# Shaping an antibody Fv against Cysteine-rich KTR

This site on Cysteine-rich KTR poses a problem of mixed chemistry. Charged side chains lie beside aromatic and aliphatic ones, and much of the surface is loop, with exposed backbone. A binder has to cover the nonpolar patches while replacing the hydrogen bonds that polar groups lose when water is displaced.

Target sequence: MDIIPFENTWPYDKIGEDIYINECPYCGTRNILTAMKVKDLEWAKEEIKTYINMPCCHKRMHIVFADEDYLWTTEPLRRRERKA

Starting Fv: VH: EVQLVQSGAEVKKPGASVKVSCKASGYSFDNFALHWVRQAPGQGLEWIGYIYPDDGMLTYARKFQGRVTMTADTSTSTVYMELSSLRSEDTAVYYCARLYDFFEVVEDYWGQGTLVTVSS VL: DVQVTQSPSSLSASVGDRVTITCRSSQSLRNPQGEQLLSWYLHKPGKAPQLLIYEASNRESGVPDRFSGSGSGTDFTLTISSLQPEDFATYYCQQYVRDPITFGQGTKVEIK

In silico complex, binder last:
Amino acid sequence: MDIIPFENTWPYDKIGEDIYINECPYCGTRNILTAMKVKDLEWAKEEIKTYINMPCCHKRMHIVFADEDYLWTTEPLRRRERKA
Amino acid sequence: EVQLVQSGAEVKKPGASVKVSCKASGYSFDNFALHWVRQAPGQGLEWIGYIYPDDGMLTYARKFQGRVTMTADTSTSTVYMELSSLRSEDTAVYYCARLYDFFEVVEDYWGQGTLVTVSS
Amino acid sequence: DVQVTQSPSSLSASVGDRVTITCRSSQSLRNPQGEQLLSWYLHKPGKAPQLLIYEASNRESGVPDRFSGSGSGTDFTLTISSLQPEDFATYYCQQYVRDPITFGQGTKVEIK
């Protein structure tokens, strides 16, 4: 991967074997338990493409990479309209 | 209906550059990657890279790193692929495509192809 | 990078024959959801490639039933149950589990 803007990131929390998202980037629902497990996150850290189906709004988050702090996606989740 | 319409054939000398365009219509241009794939005479399909037009997210195949530049103009729904330092081995038909990638693309669409000929 | 290798490189067949083409990858093509991220394409001279099979086994819309895909992990197969005159072409497998996307070297299916 040559260029992925920081706007294409979203933070996650790892608690035990589960992956949580504090706030859904699509609908704003808080404290989301995703279906992703820590073992699946490790595949994303190896750059294996995957997704999370958001249980709150049914949007699919398309993940191309993960690091220790962020999920890296194919779309800008940190939109300018939200800042303005 | 989805359409990808490419610019016309090009004849170039070794060492020159070529810039091929791909104009998209019939879908939400910003939301999907556009890929470039080529086929040289007598060879198989070779993936060059993709660009997501919305924010410029892109990846190039290692073989083309340093020689290829992809850009997108969202105001005209057009993607460009520029290949520099051309060699005779770069003679090929170049396709732009919206490829299936399991995220949200359910159908492939390909441009008609652009023949680039590099000859001395 | 993930490499995919096809076998055979070419074959000769008659209309009505059952044709089998294999694709082997250097790494598993499975994602966390268990999907097999491999596609099969048909390519004829002078035309753009045509997607036949996605996610190893799903036929693209409009693709005849005689085309089927199977396999998992690193070993995949495209089968044409009864070869038709329009099926003489070059076939490619393609992985999309991770970038860079890679195609197999192709299998040319010729009339005999």

All structures and binding effects described here are model predictions, not experimental findings. Numbering runs sequentially along each chain. Binder residues are marked VH (heavy) or VL (light), and all others belong to the target. Each mutant is made from and compared with the incumbent, the best design so far.

## VH p.Met57Leu

What happens when leucine replaces this CDR-H2 methionine?

Result: The change is predicted to impair binding and is not kept. VH Met57 rests against target Ile4, Val64 and Thr74. Leucine touches Met1, Ile4 and Thr74 but loses Val64, and neighbouring VH Leu58 loses its backbone hydrogen bond with Ile3. The longer, unbranched methionine probably spans this patch better.

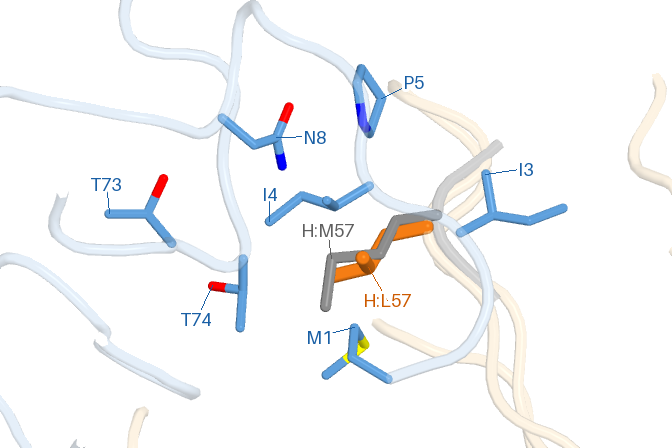
VH p.Met57Leu near target Met1, Ile4 and Thr74, with the old side chain gray, the new one orange and target residues blue. The close-ups each come from a single predicted structure, whose polar contacts are dashed; the text goes by what most predictions agree on, which may be fewer bonds.

## VL p.Gln33Asn

How does a shorter amide fare in CDR-L1?

Result: The mutant underperforms in silico, so glutamine stays. Both amides hydrogen-bond to target Thr50 and the Tyr51 backbone, and both lie against Tyr51. The mutant even adds a contact between VH Tyr50 and target Met1, and a hydrogen bond from VL Asn31 to the Lys49 backbone. The contacts do not explain the loss.

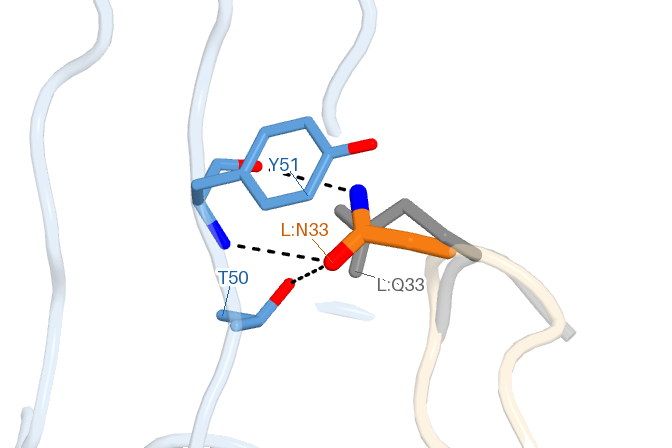
VL p.Gln33Asn beside target Thr50 and Tyr51.

## VH p.Leu58Val

What does a smaller aliphatic residue do at this CDR-H2 position?

Result: The modelled interaction gets weaker, and the incumbent stands. VH Leu58 pairs its backbone with those of target Asp2 and Ile3 and leans on Ile3, whereas valine only grazes Asp2. Branching next to the backbone may disturb this pairing with the target's N-terminus.

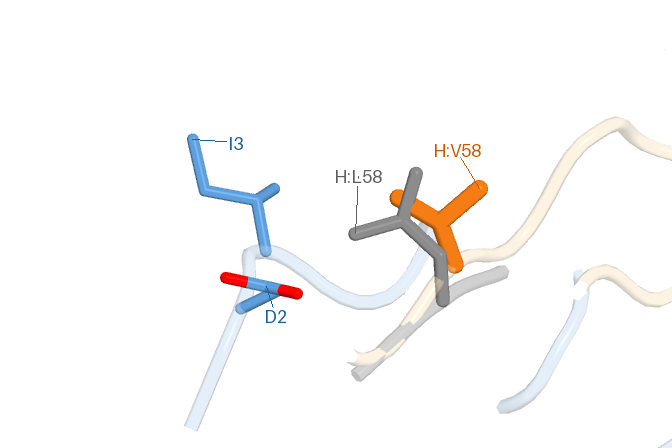
VH p.Leu58Val beside target Asp2 and Ile3.

## VL p.Asn31Val and VL p.Arg98Tyr

What follows when CDR-L1 trades an amide for valine and CDR-L3 trades a charge for a ring?

Result: The pair is inferior by the score and is dropped. VL Asn31 only brushes target Trp43, Ile48 and Lys49, while VL Arg98 hydrogen-bonds to the Glu46 backbone. Neither replacement holds a lasting contact. The pose shifts, and target Lys49 loses both its backbone pairing with VL Val97 and its salt bridge with VL Asp99. Either change could be responsible.

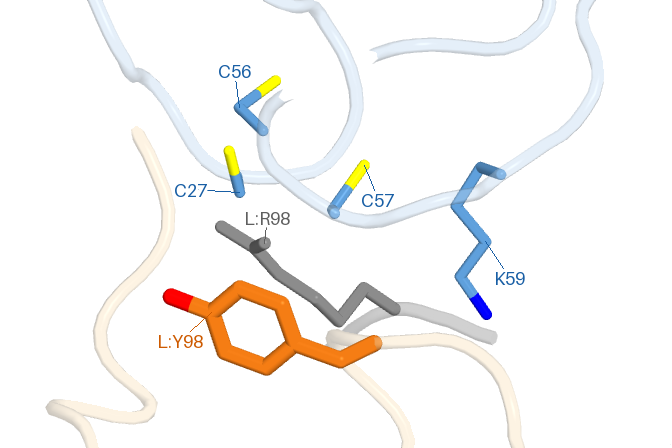
VL p.Arg98Tyr with target Cys27, Cys56, Cys57 and Lys59, the old binder overlaid on the new pose.

## VL p.Arg98Asp

What does reversing this CDR-L3 charge do?

Result: It is expected to reduce affinity sharply, and arginine is retained. The incumbent's arginine bonds to the target Glu46 backbone, but the mutant cannot be placed on the target with confidence. Repulsion between aspartate and target Glu46 and Glu47 is a plausible cause.

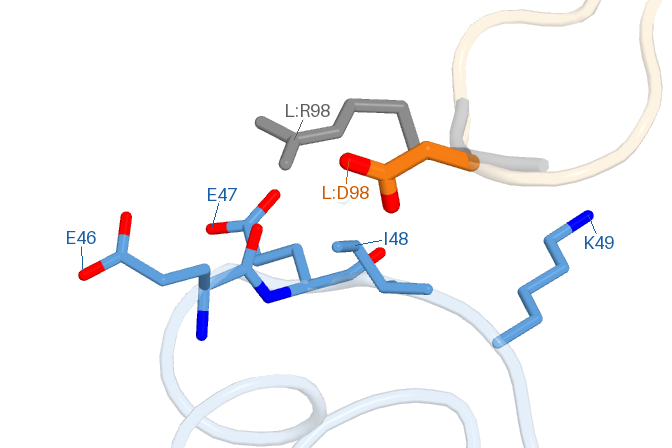
VL p.Arg98Asp overlaid on the incumbent's pose, with target Glu46, Glu47, Ile48 and Lys49.

## VL p.Gln33Ile

How does the interface respond to a hydrocarbon in place of this CDR-L1 amide?

Result: The mutant underperforms badly in silico and is set aside. No reliable pose emerges. Isoleucine's side chain cannot form hydrogen bonds, so it probably fails to reproduce glutamine's polar contacts with target Thr50 and the Tyr51 backbone.

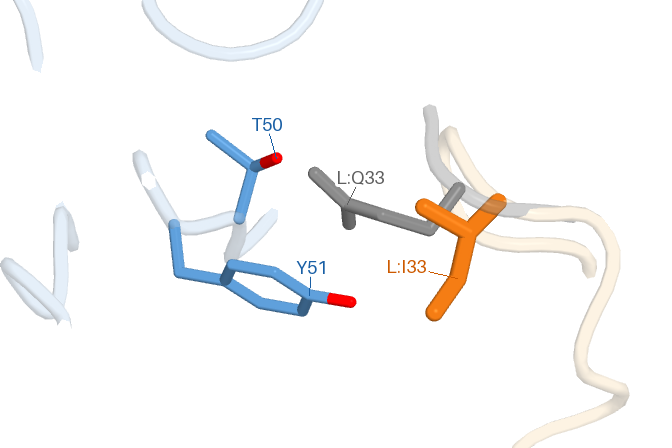
VL p.Gln33Ile with target Thr50 and Tyr51.

## VL p.Pro32Tyr

What happens when this CDR-L1 proline becomes tyrosine?

Result: Binding is predicted to be impaired, so proline remains. It nestles against target Asp40, Trp43 and Thr50. Tyrosine keeps Asp40 and Trp43 and adds a hydrogen bond to Asp40, but gives up Thr50. The new bond may not repay the loss of proline's compact shape and constrained backbone.

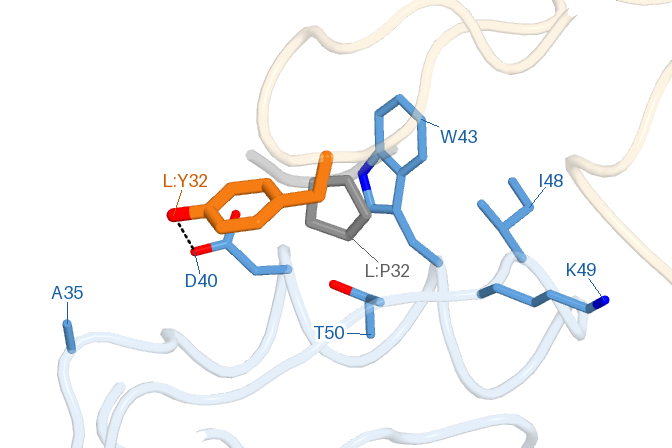
VL p.Pro32Tyr among target Asp40, Trp43 and Thr50.

## VL p.Pro32Ile

How does isoleucine compare at the same position?

Result: It is inferior to the incumbent by the score and is not adopted. Isoleucine touches the same target residues as proline. Across the interface, VH Leu58 loses its backbone bond with Asp2, and VH Thr59 loses contact with Met1. Together with the tyrosine mutant, this suggests that proline helps set the loop's shape.

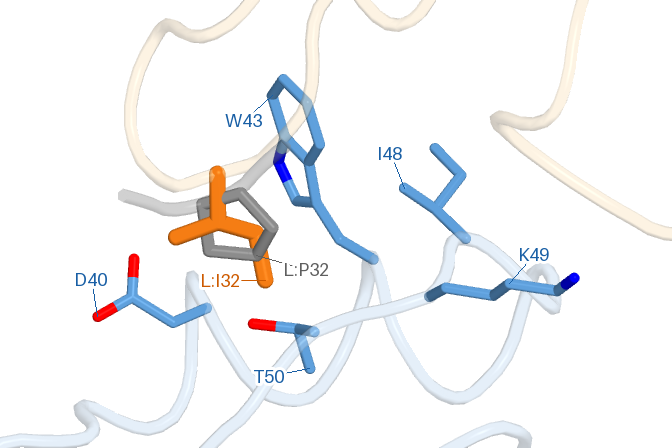
VL p.Pro32Ile among target Asp40, Trp43 and Thr50.

## VH p.Phe102Leu

What is the effect of exchanging this CDR-H3 ring for an aliphatic side chain?

Result: The change is predicted to improve binding, and the mutant becomes the incumbent. Leucine, like phenylalanine, sits against target Lys49, Thr50 and Tyr51. Elsewhere, VH Gln65 gains packing and a hydrogen bond with Met1, VH Thr59 moves from Met1 to Asp2, and VH Leu58 and VH Tyr60 lose their backbone bonds to Asp2. The smaller residue may fit more easily, although these mixed shifts do not establish the reason.

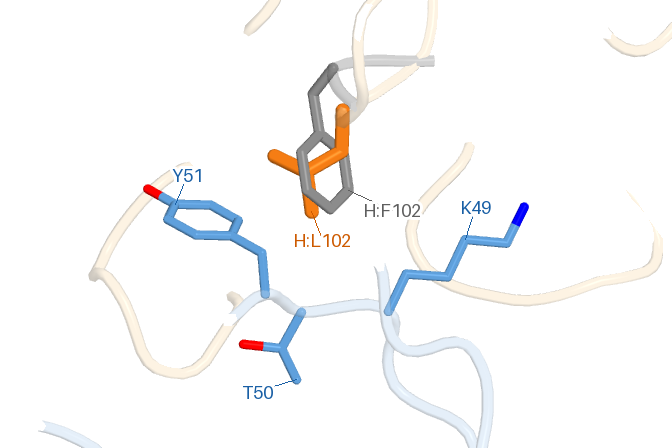
VH p.Phe102Leu beside target Lys49, Thr50 and Tyr51.

## VH p.Met57Leu and VL p.Gln33Asn

How do these CDR-H2 and CDR-L1 changes behave together on the new incumbent?

Result: The modelled interaction gets much weaker, and neither is kept. VH Met57 now touches target Ile4, Pro5, Val64 and Thr74; leucine loses Pro5 and Val64 while picking up Met1. VH Leu58 also loses its backbone bond with Ile3. VL Asn33 preserves glutamine's contacts, and VL Asn31 gains a bond to the Lys49 backbone. Each change is unfavorable alone in the starting design, so their costs may accumulate.

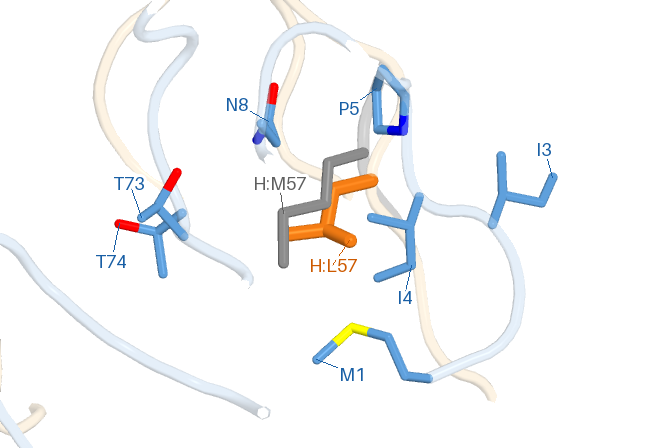
VH p.Met57Leu in the paired mutant, near target Met1, Ile4, Pro5 and Thr74.

## VH p.Met57Leu with VH Leu102 in place

What does the methionine change do by itself in this background?

Result: Reduced affinity is expected, and methionine stays. Leucine holds target Ile4 and Thr74 but not Pro5 or Val64. VH Thr59 leaves Asp2, and VH Gln65 loses its bond to the Met1 backbone. Every mutant with VH Leu57 loses the Val64 contact, which supports the inference that reach matters here.

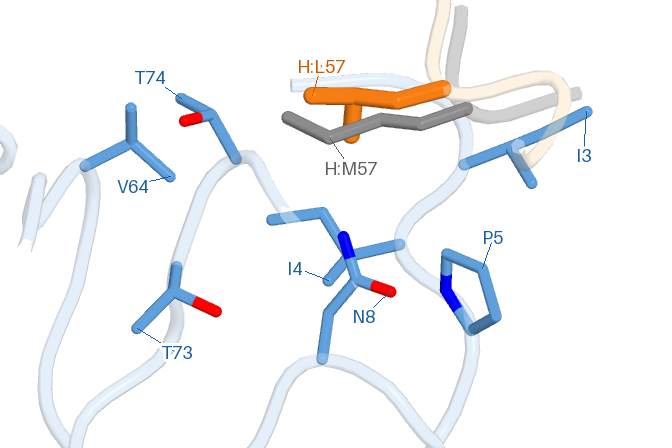
VH p.Met57Leu near target Ile4, Pro5, Val64 and Thr74.

## VH p.Leu58Ile and VL p.Tyr96Arg

What comes of moving a branch point in CDR-H2 while adding a positive charge to CDR-L3?

Result: This mutant is far inferior by the score and is discarded. In the incumbent, VH Leu58 touches target Ile3 and pairs with its backbone, while VL Tyr96 makes only glancing contact with Lys49. The mutant has no dependable pose. Isoleucine may disturb the pairing, or arginine may repel Lys49, but their effects cannot be separated.

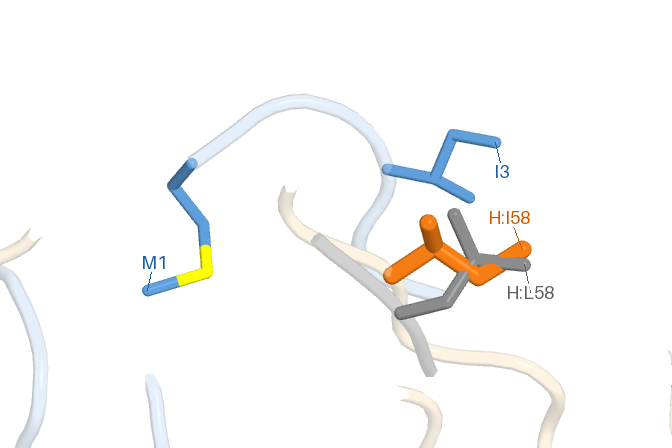
VH p.Leu58Ile with target Met1 and Ile3.

## VH p.Thr59His and VL p.Asp99Glu

How do an imidazole in CDR-H2 and a longer acid in CDR-L3 fare?

Result: Together they underperform in silico, leaving the incumbent in place. VH His59 trades threonine's contact with target Asp2 for packing on Met1 and a bond to its backbone. VL Glu99 keeps the Lys49 salt bridge and adds packing there. VH Tyr60, VH Asp101 and VH Glu104 gain contacts too, but VH Met57 loses Val64 and VH Gln65 loses Met1. Those losses may outweigh the gains, and neither change can be singled out.

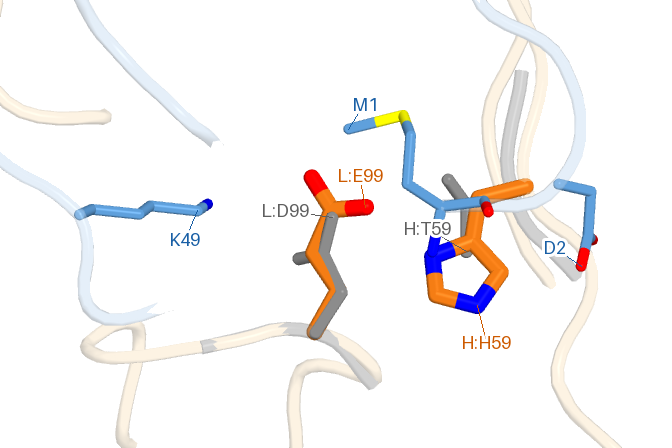
VH p.Thr59His and VL p.Asp99Glu with target Met1, Asp2 and Lys49.

## VH p.Asp55Ser and VH p.Phe103Tyr

What happens when CDR-H2 loses a charge and a CDR-H3 ring gains a hydroxyl?

Result: The pair is expected to enhance affinity, and both changes enter the incumbent. VH Ser55 keeps aspartate's hydrogen bond to target Asn8 and touches Pro76 instead of Pro5. VH Phe103 lies against Lys49, His62, Val64 and Thr74, whereas tyrosine only skims Arg60 and His62.

VH Leu58 and VH Tyr60 regain their backbone bonds to target Asp2, and VH Asp101 meets Lys49. Meanwhile VH Asp54 leaves Pro76, VH Thr59 leaves Asp2, and VH Gln65 loses its bond to Met1. The benefit may come from this wider rearrangement and cannot be assigned to either change alone.

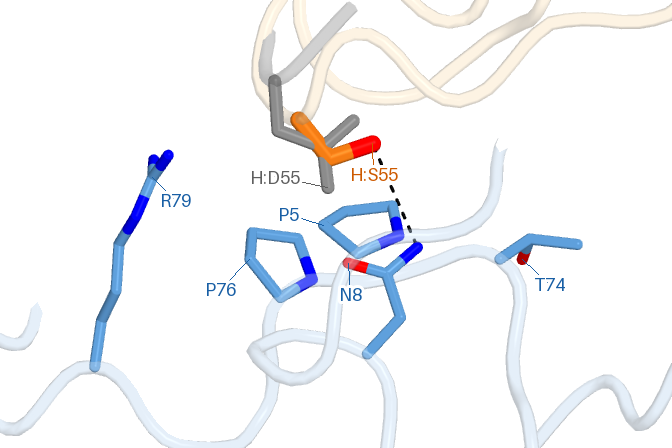
VH p.Asp55Ser near target Pro5, Asn8, Pro76 and Arg79.

## VH p.Leu58Glu and VL p.Val97Trp

What do an acid in CDR-H2 and a large ring in CDR-L3 do together?

Result: They are predicted to impair binding severely and are not carried forward. Both original residues pair backbone to backbone with the target, VH Leu58 with Asp2 and Ile3, and VL Val97 with Lys49. The model finds no convincing placement for the mutant. Repulsion from Asp2 or crowding by tryptophan could each contribute.

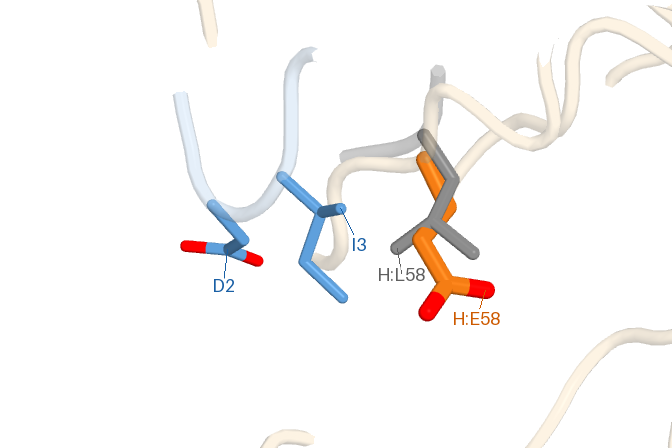
VH p.Leu58Glu with target Asp2 and Ile3.

## VH p.Asp55Ser, p.Phe102Leu and p.Phe103Tyr together

The best design overall carries these three VH changes and an unchanged VL. It far outperforms the starting Fv in silico, and its interface is predicted with confidence.

Final Fv: VH: EVQLVQSGAEVKKPGASVKVSCKASGYSFDNFALHWVRQAPGQGLEWIGYIYPDSGMLTYARKFQGRVTMTADTSTSTVYMELSSLRSEDTAVYYCARLYDLYEVVEDYWGQGTLVTVSS VL: DVQVTQSPSSLSASVGDRVTITCRSSQSLRNPQGEQLLSWYLHKPGKAPQLLIYEASNRESGVPDRFSGSGSGTDFTLTISSLQPEDFATYYCQQYVRDPITFGQGTKVEIK

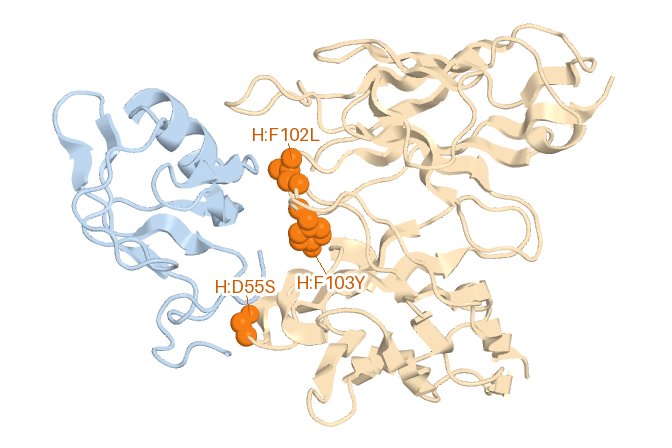
The whole final complex, with the target pale blue, the binder pale orange and the changed side chains as orange spheres.

## What this target wants from a binder

In CDR-H2, the predictions favor a long, flexible VH Met57 reaching across target Ile4, Val64 and Thr74, with VH Leu58 pairing along the backbone of Asp2 and Ile3. In CDR-L1, they favor a compact VL Pro32 against Asp40, Trp43 and Thr50, and the full-length amide of VL Gln33 at Thr50 and Tyr51.

Target Lys49 is a hub in the final model. It pairs with the VL Val97 backbone, forms salt bridges with VL Asp99 and VH Asp101, and touches VH Leu102, where leucine is preferred to phenylalanine. Nearby, positive VL Arg98 suits the Glu46 region. The hydroxyl-bearing VH Ser55 and VH Tyr103 are supported only as a pair.

The predictions argue against shortening VH Met57, VH Leu58 or VL Gln33 and against replacing VL Pro32 with a larger residue. Among single changes, they most disfavor a hydrocarbon at VL 33 and an acid at VL 98. They also counsel care wherever a residue pairs with the target backbone, since even a conservative side-chain change can undo that pairing.